Substitutions in an antibody Fv against a gamma-butyrobetaine hydroxylase-like domain

A site built largely from β-strands and loops posed a mixed chemical problem: a binder had to satisfy exposed backbone groups and cover scattered nonpolar side chains among closely spaced acidic and basic residues. The target was a gamma-butyrobetaine hydroxylase-like N-terminal domain-containing protein from Alphaproteobacteria. All structures and changes in binding described here were computed, and none was measured.

Target sequence: MSSNRNKKKYPLEISYSKKNKTLTVFFSNDENYKLSAEYLRISSPSAEVQTHNPQTRLFVPGKRYVDISNIEKVGNYAIRIVFNDGHDTGIYTWEYLYELGSDFEKNWNTYTKGLEKRNLSRELG

Starting Fv: VH: QVQLVQSGAEVKKPGASVKVSCKASGYSFKNANDHWVRQAPGQGLEWMGTIYLYTGITNYAQKFQGRVSMTRDTSTSTVYMELSSLRYEDTAVYYCAREVYGQGDDYKWSSQLYRWYWGQGTLVTVSS VL: QSVLTQPASVSGSPGQSITISCTGTSSNIGDYYAVSWYQQHPGKAPKLMIYEDSKRASGVSSRFSGSKSGNTASLTISGLQAEDEADYYCFSDAGIETYVFGGGTKLTVL

This is the structural model for those sequences.
């Protein structure tokens, strides 16, 4: 009975706040993550961000003020996020959304250091 | 309270094409996907493809790749399915089905918002 | 041929409980893929009964319940009634951005 709580990590609710530009995901294991539109955009699993190898992500600059225009349900396992910069090729699985939430500090540090090292900025250039 | 009304029955010859329409009443394309499902006489349900109504992105079952085209017209709240190079085995009832998963300008998904609506079906008969 | 395997038919008497199975693989019924169940009476469009493995659609009787274990989903109908006589289809993901129906199960009520 209680063992299902530890095996299932899928959303019970997803909501996006345009005011805060944050996606909130309530998972079945009672974890709740708030993911900014910027963080979602720079973490997009699409080929534009990951080139041809998902292990080699591009450090996409200039996305500080990006917004989400819509979210489409993909199958029963993922969402597509449509950004106001026209990017709509990222499909975020439930597993990936959970990973993004749980690994935020690590991923964000890697991203900001990657920009700094390349003389790039979160600001529009 | 979404209602889906499909175009009427059609009789086609082998090799022709058919285009079935599905018009929704009082609904936004922002929080929905449309699926096309067919059922040959005495047979089970067969998923043909999906059009994601906000983006217009399409995904088709492999069996229909190259013969099916799904489009939408946001100004008339209508989706279309076109099947080309018709064969006798394409005789079936064709359903549009709409998966609704949210509402409003802020995306919100919960089980209480999730609904599926079905059109009445369109019989397409392929006969010489 | 569907990748989701259902029995062709099941039968029961009024008042009994019956279970319809739907067996697939980890890529379409496993922990990350939600299963839906549809009921179809002759000449009618399908009706969603269960989604996300076990959630009843709006207006569906509590006599209908869904469950999933491993790569097998189950629809259970308790207190069987004559109007439950119909075809039942499971429906799940078939891969990236694709779907599939099971072959269908005809339920006969005495």
């Amino acid at each position: 009975m209680s063992s299902n709580r530890n095996k299932k990590k899928y959303p019970l609710e997803i909501s996006y706040s345009k005011k805060n530009k944050t996606l909130t995901v309530f998972f079945s294991n009672d974890e709740n993550y708030k993911l900014s539109a910027e963080y979602l955009r720079i973490s997009s699993p699409s080929a534009e961000v990951q080139t041809h190898n998902p292990q080699t992500r591009l450090f996409v600059p200039g996305k500080r003020y990006v917004d989400i225009s819509n979210i489409e349900k993909v199958g029963n396992y993922a969402i597509r996020i449509v950004f106001n910069d026209g990017h709509d090729t990222g499909i975020y699985t439930w597993e990936y959304l959970y990973e993004l939430g749980s690994d935020f500090e690590k991923n964000w540090n890697t991203y900001t250091k990657g920009l700094e090292k390349r003389n790039l900025s979160r600001e529009l250039g | 309270q979404v209602q889906l009304v499909q175009s009427g029955a059609e009789v086609k010859k082998p090799g022709a094409s058919v285009k079935v329409s599905c018009k929704a009443s009082g609904y936004s394309f922002k929080n929905a996907n449309d699926h096309w499902v067919r059922q040959a006489p005495g047979q089970g349900l067969e998923w043909m493809g999906t059009i994601y109504l906000y983006t217009g992105i399409t995904n088709y079952a492999q069996k229909f790749q190259g013969r099916v085209s799904m489009t939408r017209d946001t100004s008339t709240s209508t989706v279309y399915m076109e099947l080309s190079s018709l064969r006798y085995e394409d005789t079936a009832v064709y359903y549009c089905a709409r998966e609704v998963y949210g509402q409003g300008d802020d995306y919100k998904w919960s089980s209480q918002l999730y609904r599926w609506y079905w059109g009445q079906g369109t019989l397409v008969t392929v006969s010489s | 041929q569907s990748v989701l395997t259902q029995p062709a038919s099941v039968s029961g008497s009024p008042g009994q409980s019956i279970t319809i199975s739907c067996t697939g693989t980890s890529s379409n019924i496993g922990d990350y893929y939600a299963v839906s169940w549809y009921q179809q009476h002759p000449g009618k469009a399908p009706k969603l009964m269960i989604y996300e493995d076990s959630k009843r659609a709006s207006g569906v009787s509590s006599r209908f319940s869904g469950s999933k274990s491993g790569n097998t989903a189950s629809l259970t109908i308790s207190g069987l009634q004559a109007e439950d006589e119909a075809d039942y289809y499971c429906f799940s993901d078939a891969g990236i951005e694709t779907y599939v129906f099971g072959g269908g199960t005809k339920l006969t009520v005495l």

Residues were numbered sequentially along each chain, without an antibody numbering scheme. In the starting model, heavy-chain CDR-H3 paired with the backbone of target I14 and Y16, CDR-H2 lay over target E72, and the light-chain loops gathered around target G75, N76 and Y77. Each variant was built on and compared with the current lead, initially the starting Fv.

Heavy-chain E99Q, in CDR-H3, was predicted to be harmful and was not kept. The glutamate had formed a salt bridge with target K73, whereas glutamine only grazed K73 and N76. Because the two side chains are similar in size, the lost charge pairing was the likely cause.

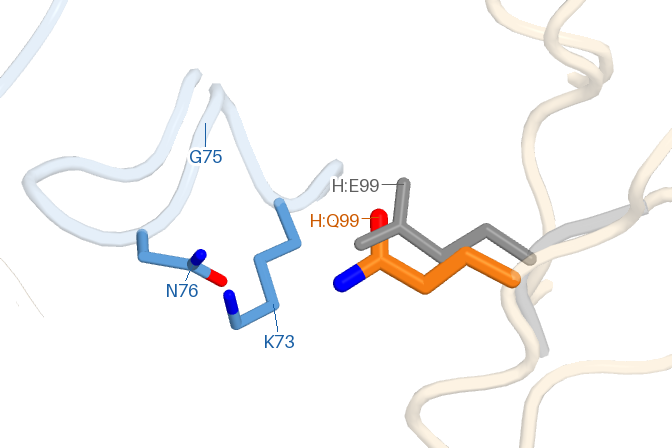
Heavy-chain E99Q beside target K73, G75 and N76, with the old side chain in gray, the new one in orange and target residues in blue. These views use one predicted model apiece and draw its polar contacts as dashes; the text counts only contacts that most of the models share.

Light-chain D31R and A34G, both in CDR-L1, were together expected to help, and this variant became the current lead. The aspartate had made no stable contact, and the arginine sat near the like charge of target K8. Glycine gave up the alanine's packing and backbone hydrogen bond with target N76, and light-chain E97 lost its salt bridge to target R80. These changes did not explain the gain, but light-chain Y32 and Y33 newly rested against target Y10, suggesting that the loop had settled more favorably.

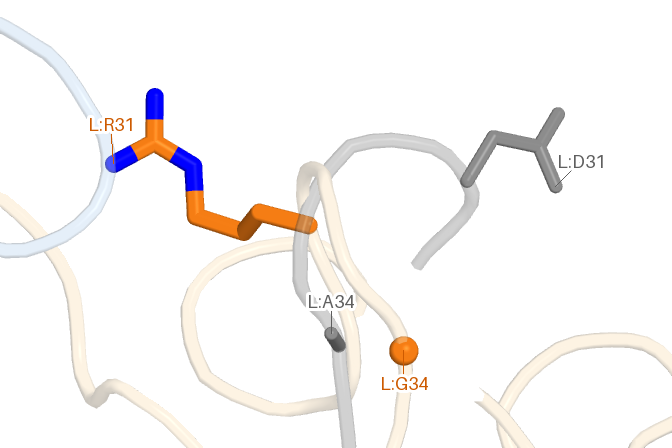
Light-chain D31R and A34G, with the old binder laid onto the new pose and no target residue near enough to draw.

In CDR-H1, heavy-chain K30R was predicted to be harmless but to offer no advantage, so lysine stayed. Both residues lay near target K18 and made a backbone hydrogen bond to target N70. Arginine added a bond to the backbone of target S69, to no evident effect.

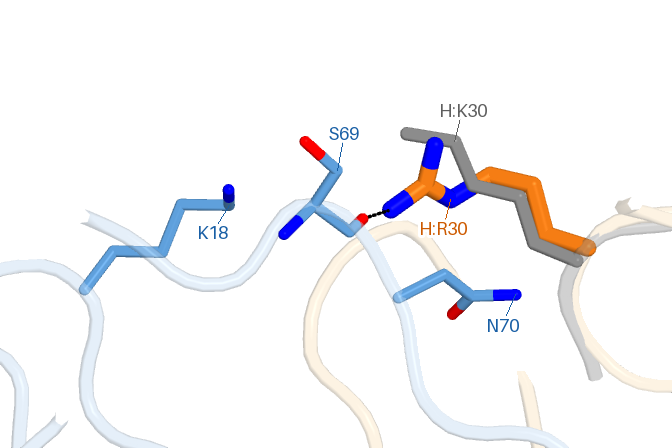
Heavy-chain K30R with target K18, S69 and N70.

Light-chain D93L, in CDR-L3, was expected to hurt badly and was discarded. Both side chains lay against target N76, but light-chain Y32 lost contact with target Y77 and W94. A nonpolar leucine may have been a poor neighbor for the asparagine and disturbed the adjacent loop.

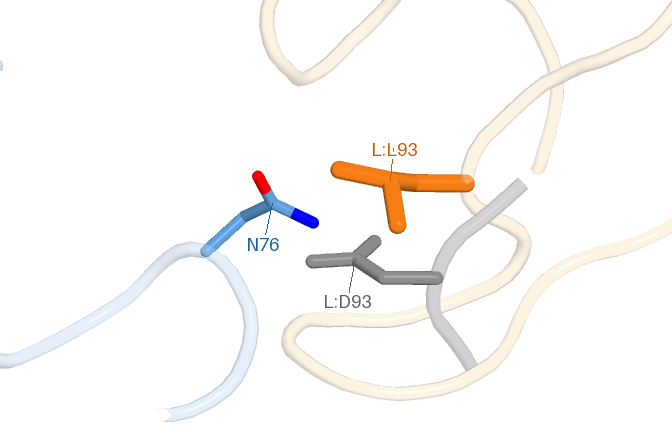
Light-chain D93L with target N76.

A variant combining heavy-chain I57V, Y101F and D105N with light-chain Y32F was predicted to be harmful and was dropped. Heavy-chain V57 still met target R80, and F101 still met target E72 and K73, while N105 lost a marginal contact with target K18. Light-chain F32 kept the tyrosine's packing but not its backbone hydrogen bond to target Y10. No single substitution could be blamed.

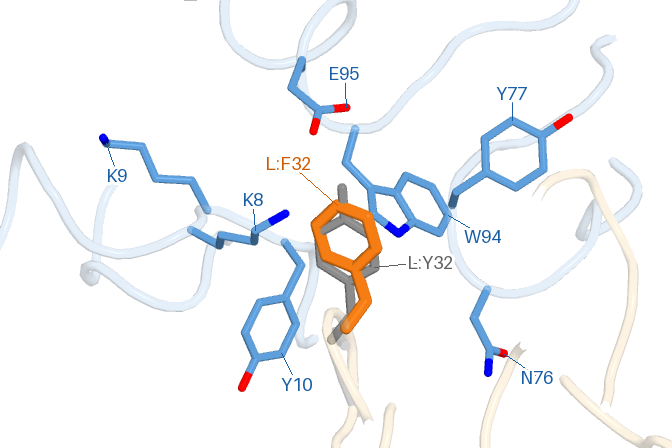
Light-chain Y32F among target K8, Y10, Y77 and W94.

Heavy-chain W109H and S111K, in CDR-H3, were jointly expected neither to help nor to hurt, and were not adopted. Histidine preserved the backbone pairing with target I14, trading the tryptophan's packing against target P11, I14 and K73 for packing and a hydrogen bond at target I71. Lysine leaned on target L12 in place of the serine's backbone bond to it. The gains and losses may have canceled.

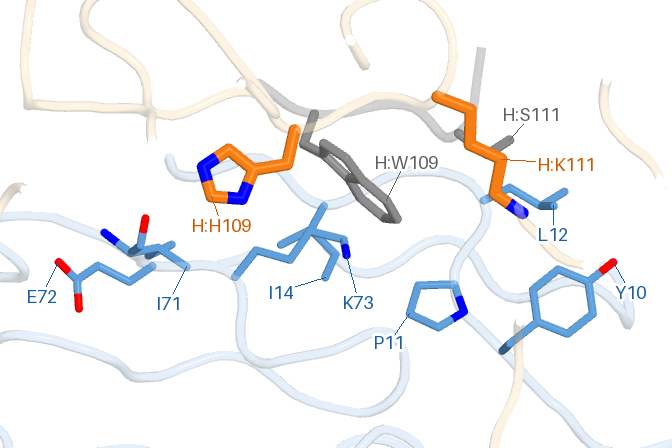
Heavy-chain W109H and S111K with target P11, L12, I14, I71 and K73.

Pairing heavy-chain N33G with light-chain R31L was predicted to be harmless, without benefit, and the current lead stood. Glycine removed a CDR-H1 hydrogen bond to the backbone of target K73. Leucine removed the positive charge near target K8 and bonded to that residue through its own backbone, which possibly compensated.

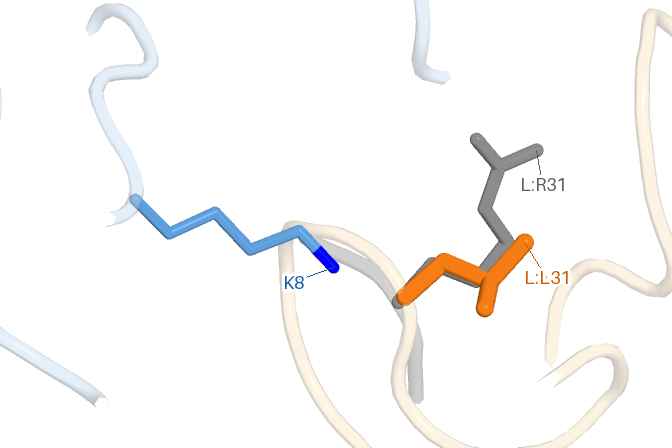
Light-chain R31L with target K8.

Light-chain Y33P, in CDR-L1, was predicted to be helpful and was carried forward. Tyrosine had contacted target Y10, N76 and W94 and hydrogen-bonded to the backbone of target P11, whereas proline retained only Y10. Nearby, light-chain G30 gained a backbone bond to target K8, and light-chain Y32 reached target E95, although heavy-chain S111 lost its backbone bond to target L12. Proline restricts the backbone, so a better loop shape may have outweighed the lost contacts.

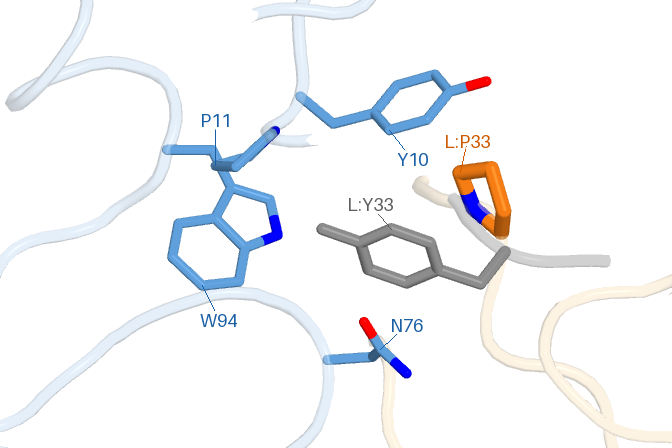
Light-chain Y33P with target Y10, P11, N76 and W94.

Heavy-chain Y54L with light-chain G95A was expected to hurt severely, and neither was kept. In CDR-H2, leucine maintained the tyrosine's contacts with target N70 and E72 but no longer reached V82. In CDR-L3, alanine, like glycine, only brushed target Y77. Either the missing ring or reduced backbone freedom could have been responsible.

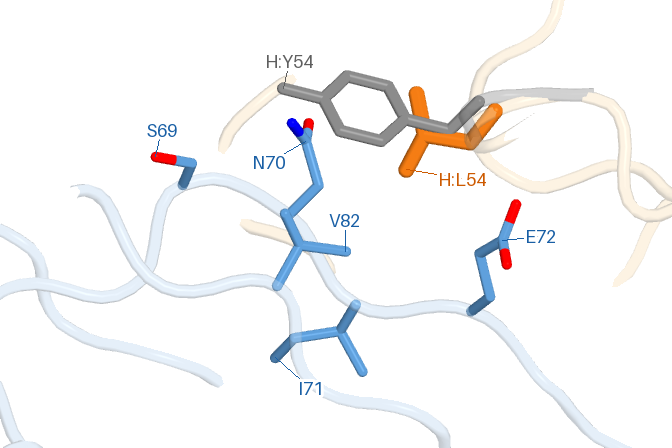
Heavy-chain Y54L with target N70, E72 and V82.

The heavy-chain substitutions I57R, Y101E, Y107F and Q112S were predicted to be helpful as a set, and all entered the current lead. Heavy-chain R57 stayed against target R80 despite their like charges, adding a salt bridge to target D88 and a hydrogen bond to its backbone. Heavy-chain E101 lost the tyrosine's contact with target E72 and its bond to the K73 backbone, but placed a complementary charge by that lysine. Heavy-chain F107 kept the backbone pairing with target Y16 while shifting its packing to the nonpolar I14 and I71. Neither residue at heavy-chain position 112 made a lasting contact. The new salt bridge and nonpolar packing were plausible contributors, though neither was tested alone.

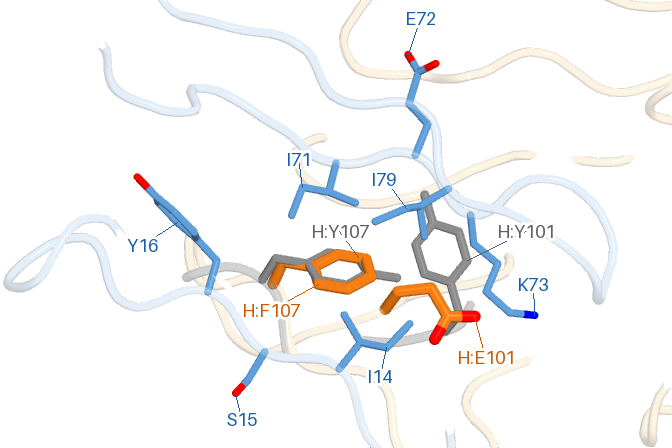
Heavy-chain Y107F and Y101E with target I14, Y16, I71, E72 and K73.

Heavy-chain S110E, in CDR-H3, was expected to hurt and was set aside. Serine had scarcely met target L12 and E13, whereas glutamate pressed against E13. Repulsion between the two carboxylates probably outweighed the added contact.

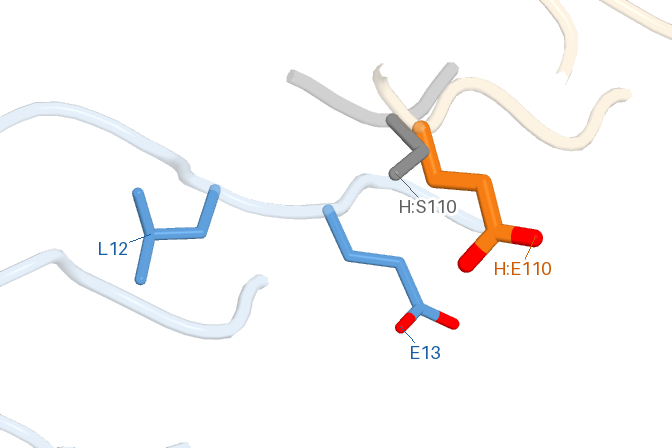
Heavy-chain S110E with target L12 and E13.

At the neighboring position, heavy-chain S111I was predicted to be very harmful, and serine was retained. Serine had nestled against target L12, bonding to its backbone through both main chain and hydroxyl. Isoleucine lost these interactions and lay against target Y10 and W94 instead. The new nonpolar contacts apparently could not replace the close polar fit.

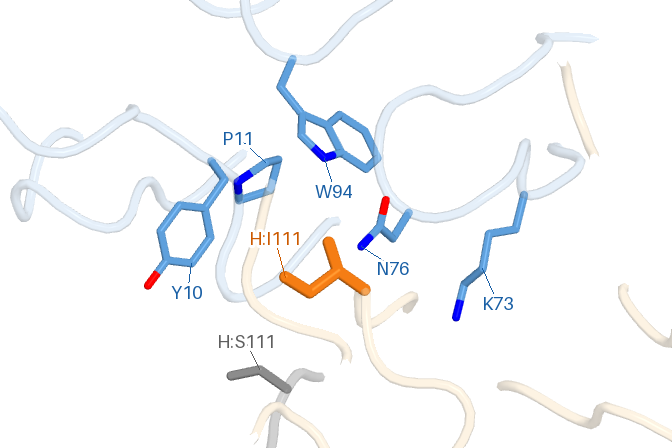
Heavy-chain S111I with target Y10, P11 and W94, the old binder being laid onto the new pose.

Together, heavy-chain Y52F and light-chain Y32K were expected to hurt greatly and were rejected. Phenylalanine preserved the CDR-H2 contact with target E72. Light-chain Y32 had fitted among target K8, Y10, Y77 and W94, but lysine left that cluster and merely skirted target N76. This seemed the likelier cause, although the substitutions were not separated.

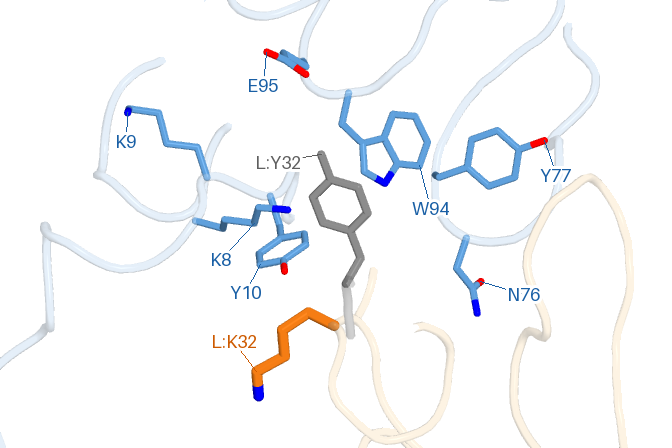
Light-chain Y32K with target K8, Y10, N76, Y77 and W94.

The combination of heavy-chain T55I, E101R and S111N with light-chain G34P was predicted to be strongly harmful, leaving the current lead unchanged. Isoleucine replaced the threonine's side-chain hydrogen bond to target E72 with a backbone bond and broader packing. Arginine reversed the charge beside target K73 and largely withdrew from it, and asparagine lost the serine's bonds to target L12. Proline kept the backbone bond to target N76 and added packing there. Any of several changes could have contributed to the loss.

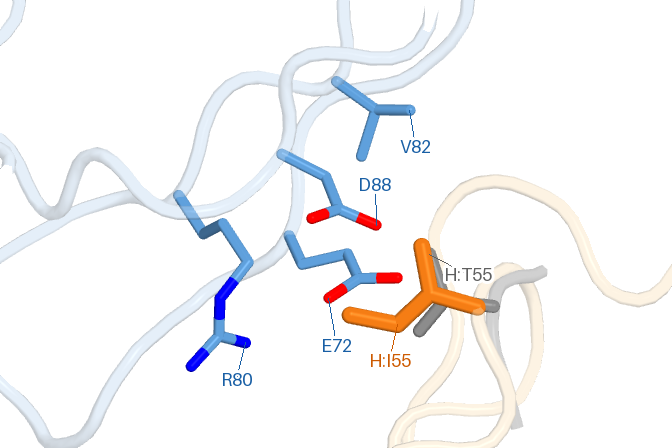
Heavy-chain T55I with target E72, R80, V82 and D88.

Heavy-chain S111R was expected to hurt badly and was not taken up. The variant could not be placed reliably on the target, so what replaced the serine's bonds to target L12 was unknown. Crowding was possible, but size alone was an incomplete explanation, since lysine had been tolerated here in an earlier lead alongside heavy-chain W109H.

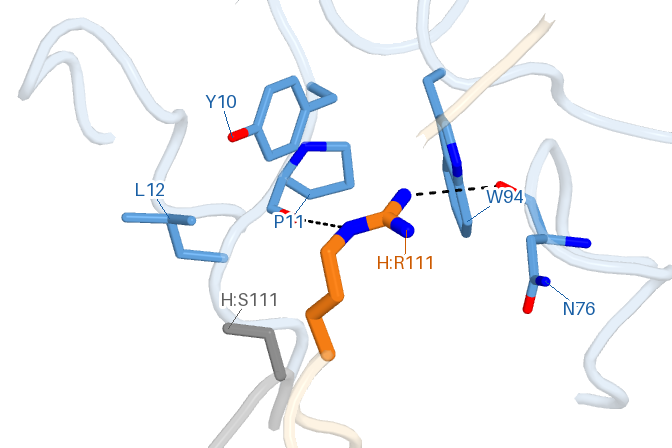
Heavy-chain S111R with target Y10, P11, L12, N76 and W94.

Light-chain P33Q was predicted to be harmful, so proline remained. Glutamine lost the contact with target Y10 and hardly reached target N76, while light-chain Y32 came away from target K8 and Y10 and light-chain R31 from target Y77. As with the comparison to tyrosine, this suggested that proline served to position its neighbors.

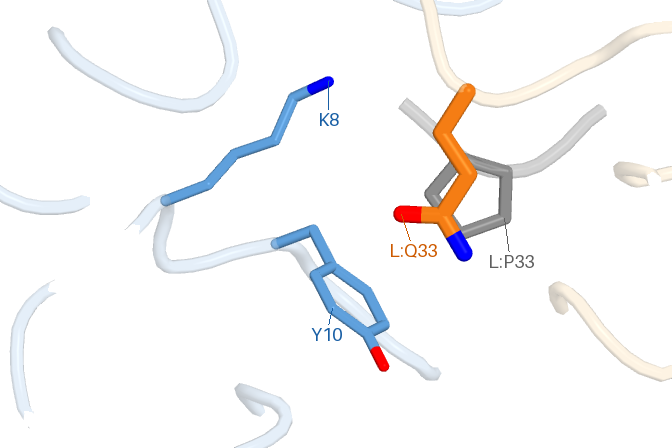
Light-chain P33Q with target K8 and Y10.

The best design overall carried heavy-chain I57R, Y101E, Y107F and Q112S and light-chain D31R, Y33P and A34G. It was predicted to bind far better than the starting Fv, and its interface was modeled with confidence.

Final Fv: VH: QVQLVQSGAEVKKPGASVKVSCKASGYSFKNANDHWVRQAPGQGLEWMGTIYLYTGRTNYAQKFQGRVSMTRDTSTSTVYMELSSLRYEDTAVYYCAREVEGQGDDFKWSSSLYRWYWGQGTLVTVSS VL: QSVLTQPASVSGSPGQSITISCTGTSSNIGRYPGVSWYQQHPGKAPKLMIYEDSKRASGVSSRFSGSKSGNTASLTISGLQAEDEADYYCFSDAGIETYVFGGGTKLTVL

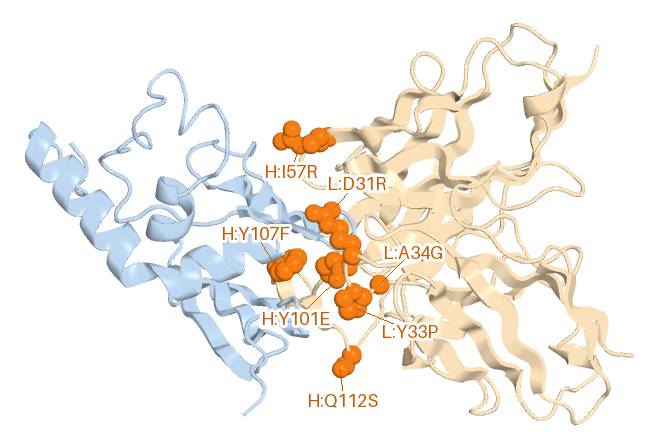
The whole final complex, with the target in pale blue, the binder in pale orange and side chains that differ from the start as orange spheres.

In the heavy chain, the predictions favored a CDR-H3 whose F107, W109 and S111 paired with the backbone of target Y16, I14 and L12, with the two rings covering nonpolar surface. Small, polar serine was preferred at heavy-chain position 111, where isoleucine and arginine were each very costly. Acidic side chains at heavy-chain positions 99 and 101 suited target K73, and arginine at 57 suited target D88, though only position 99 was tested alone. Heavy-chain Y54 and T55 supplied a ring and a hydroxyl near target N70 and E72, again with support only from combined substitutions.

In the light chain, the predictions favored an aromatic residue at position 32 against target Y10, Y77 and W94, proline at 33, and aspartate over leucine at 93 beside target N76. They argued against neutralizing heavy-chain E99, placing an acid next to target E13, or assuming that a side chain with more contacts would give better predicted binding.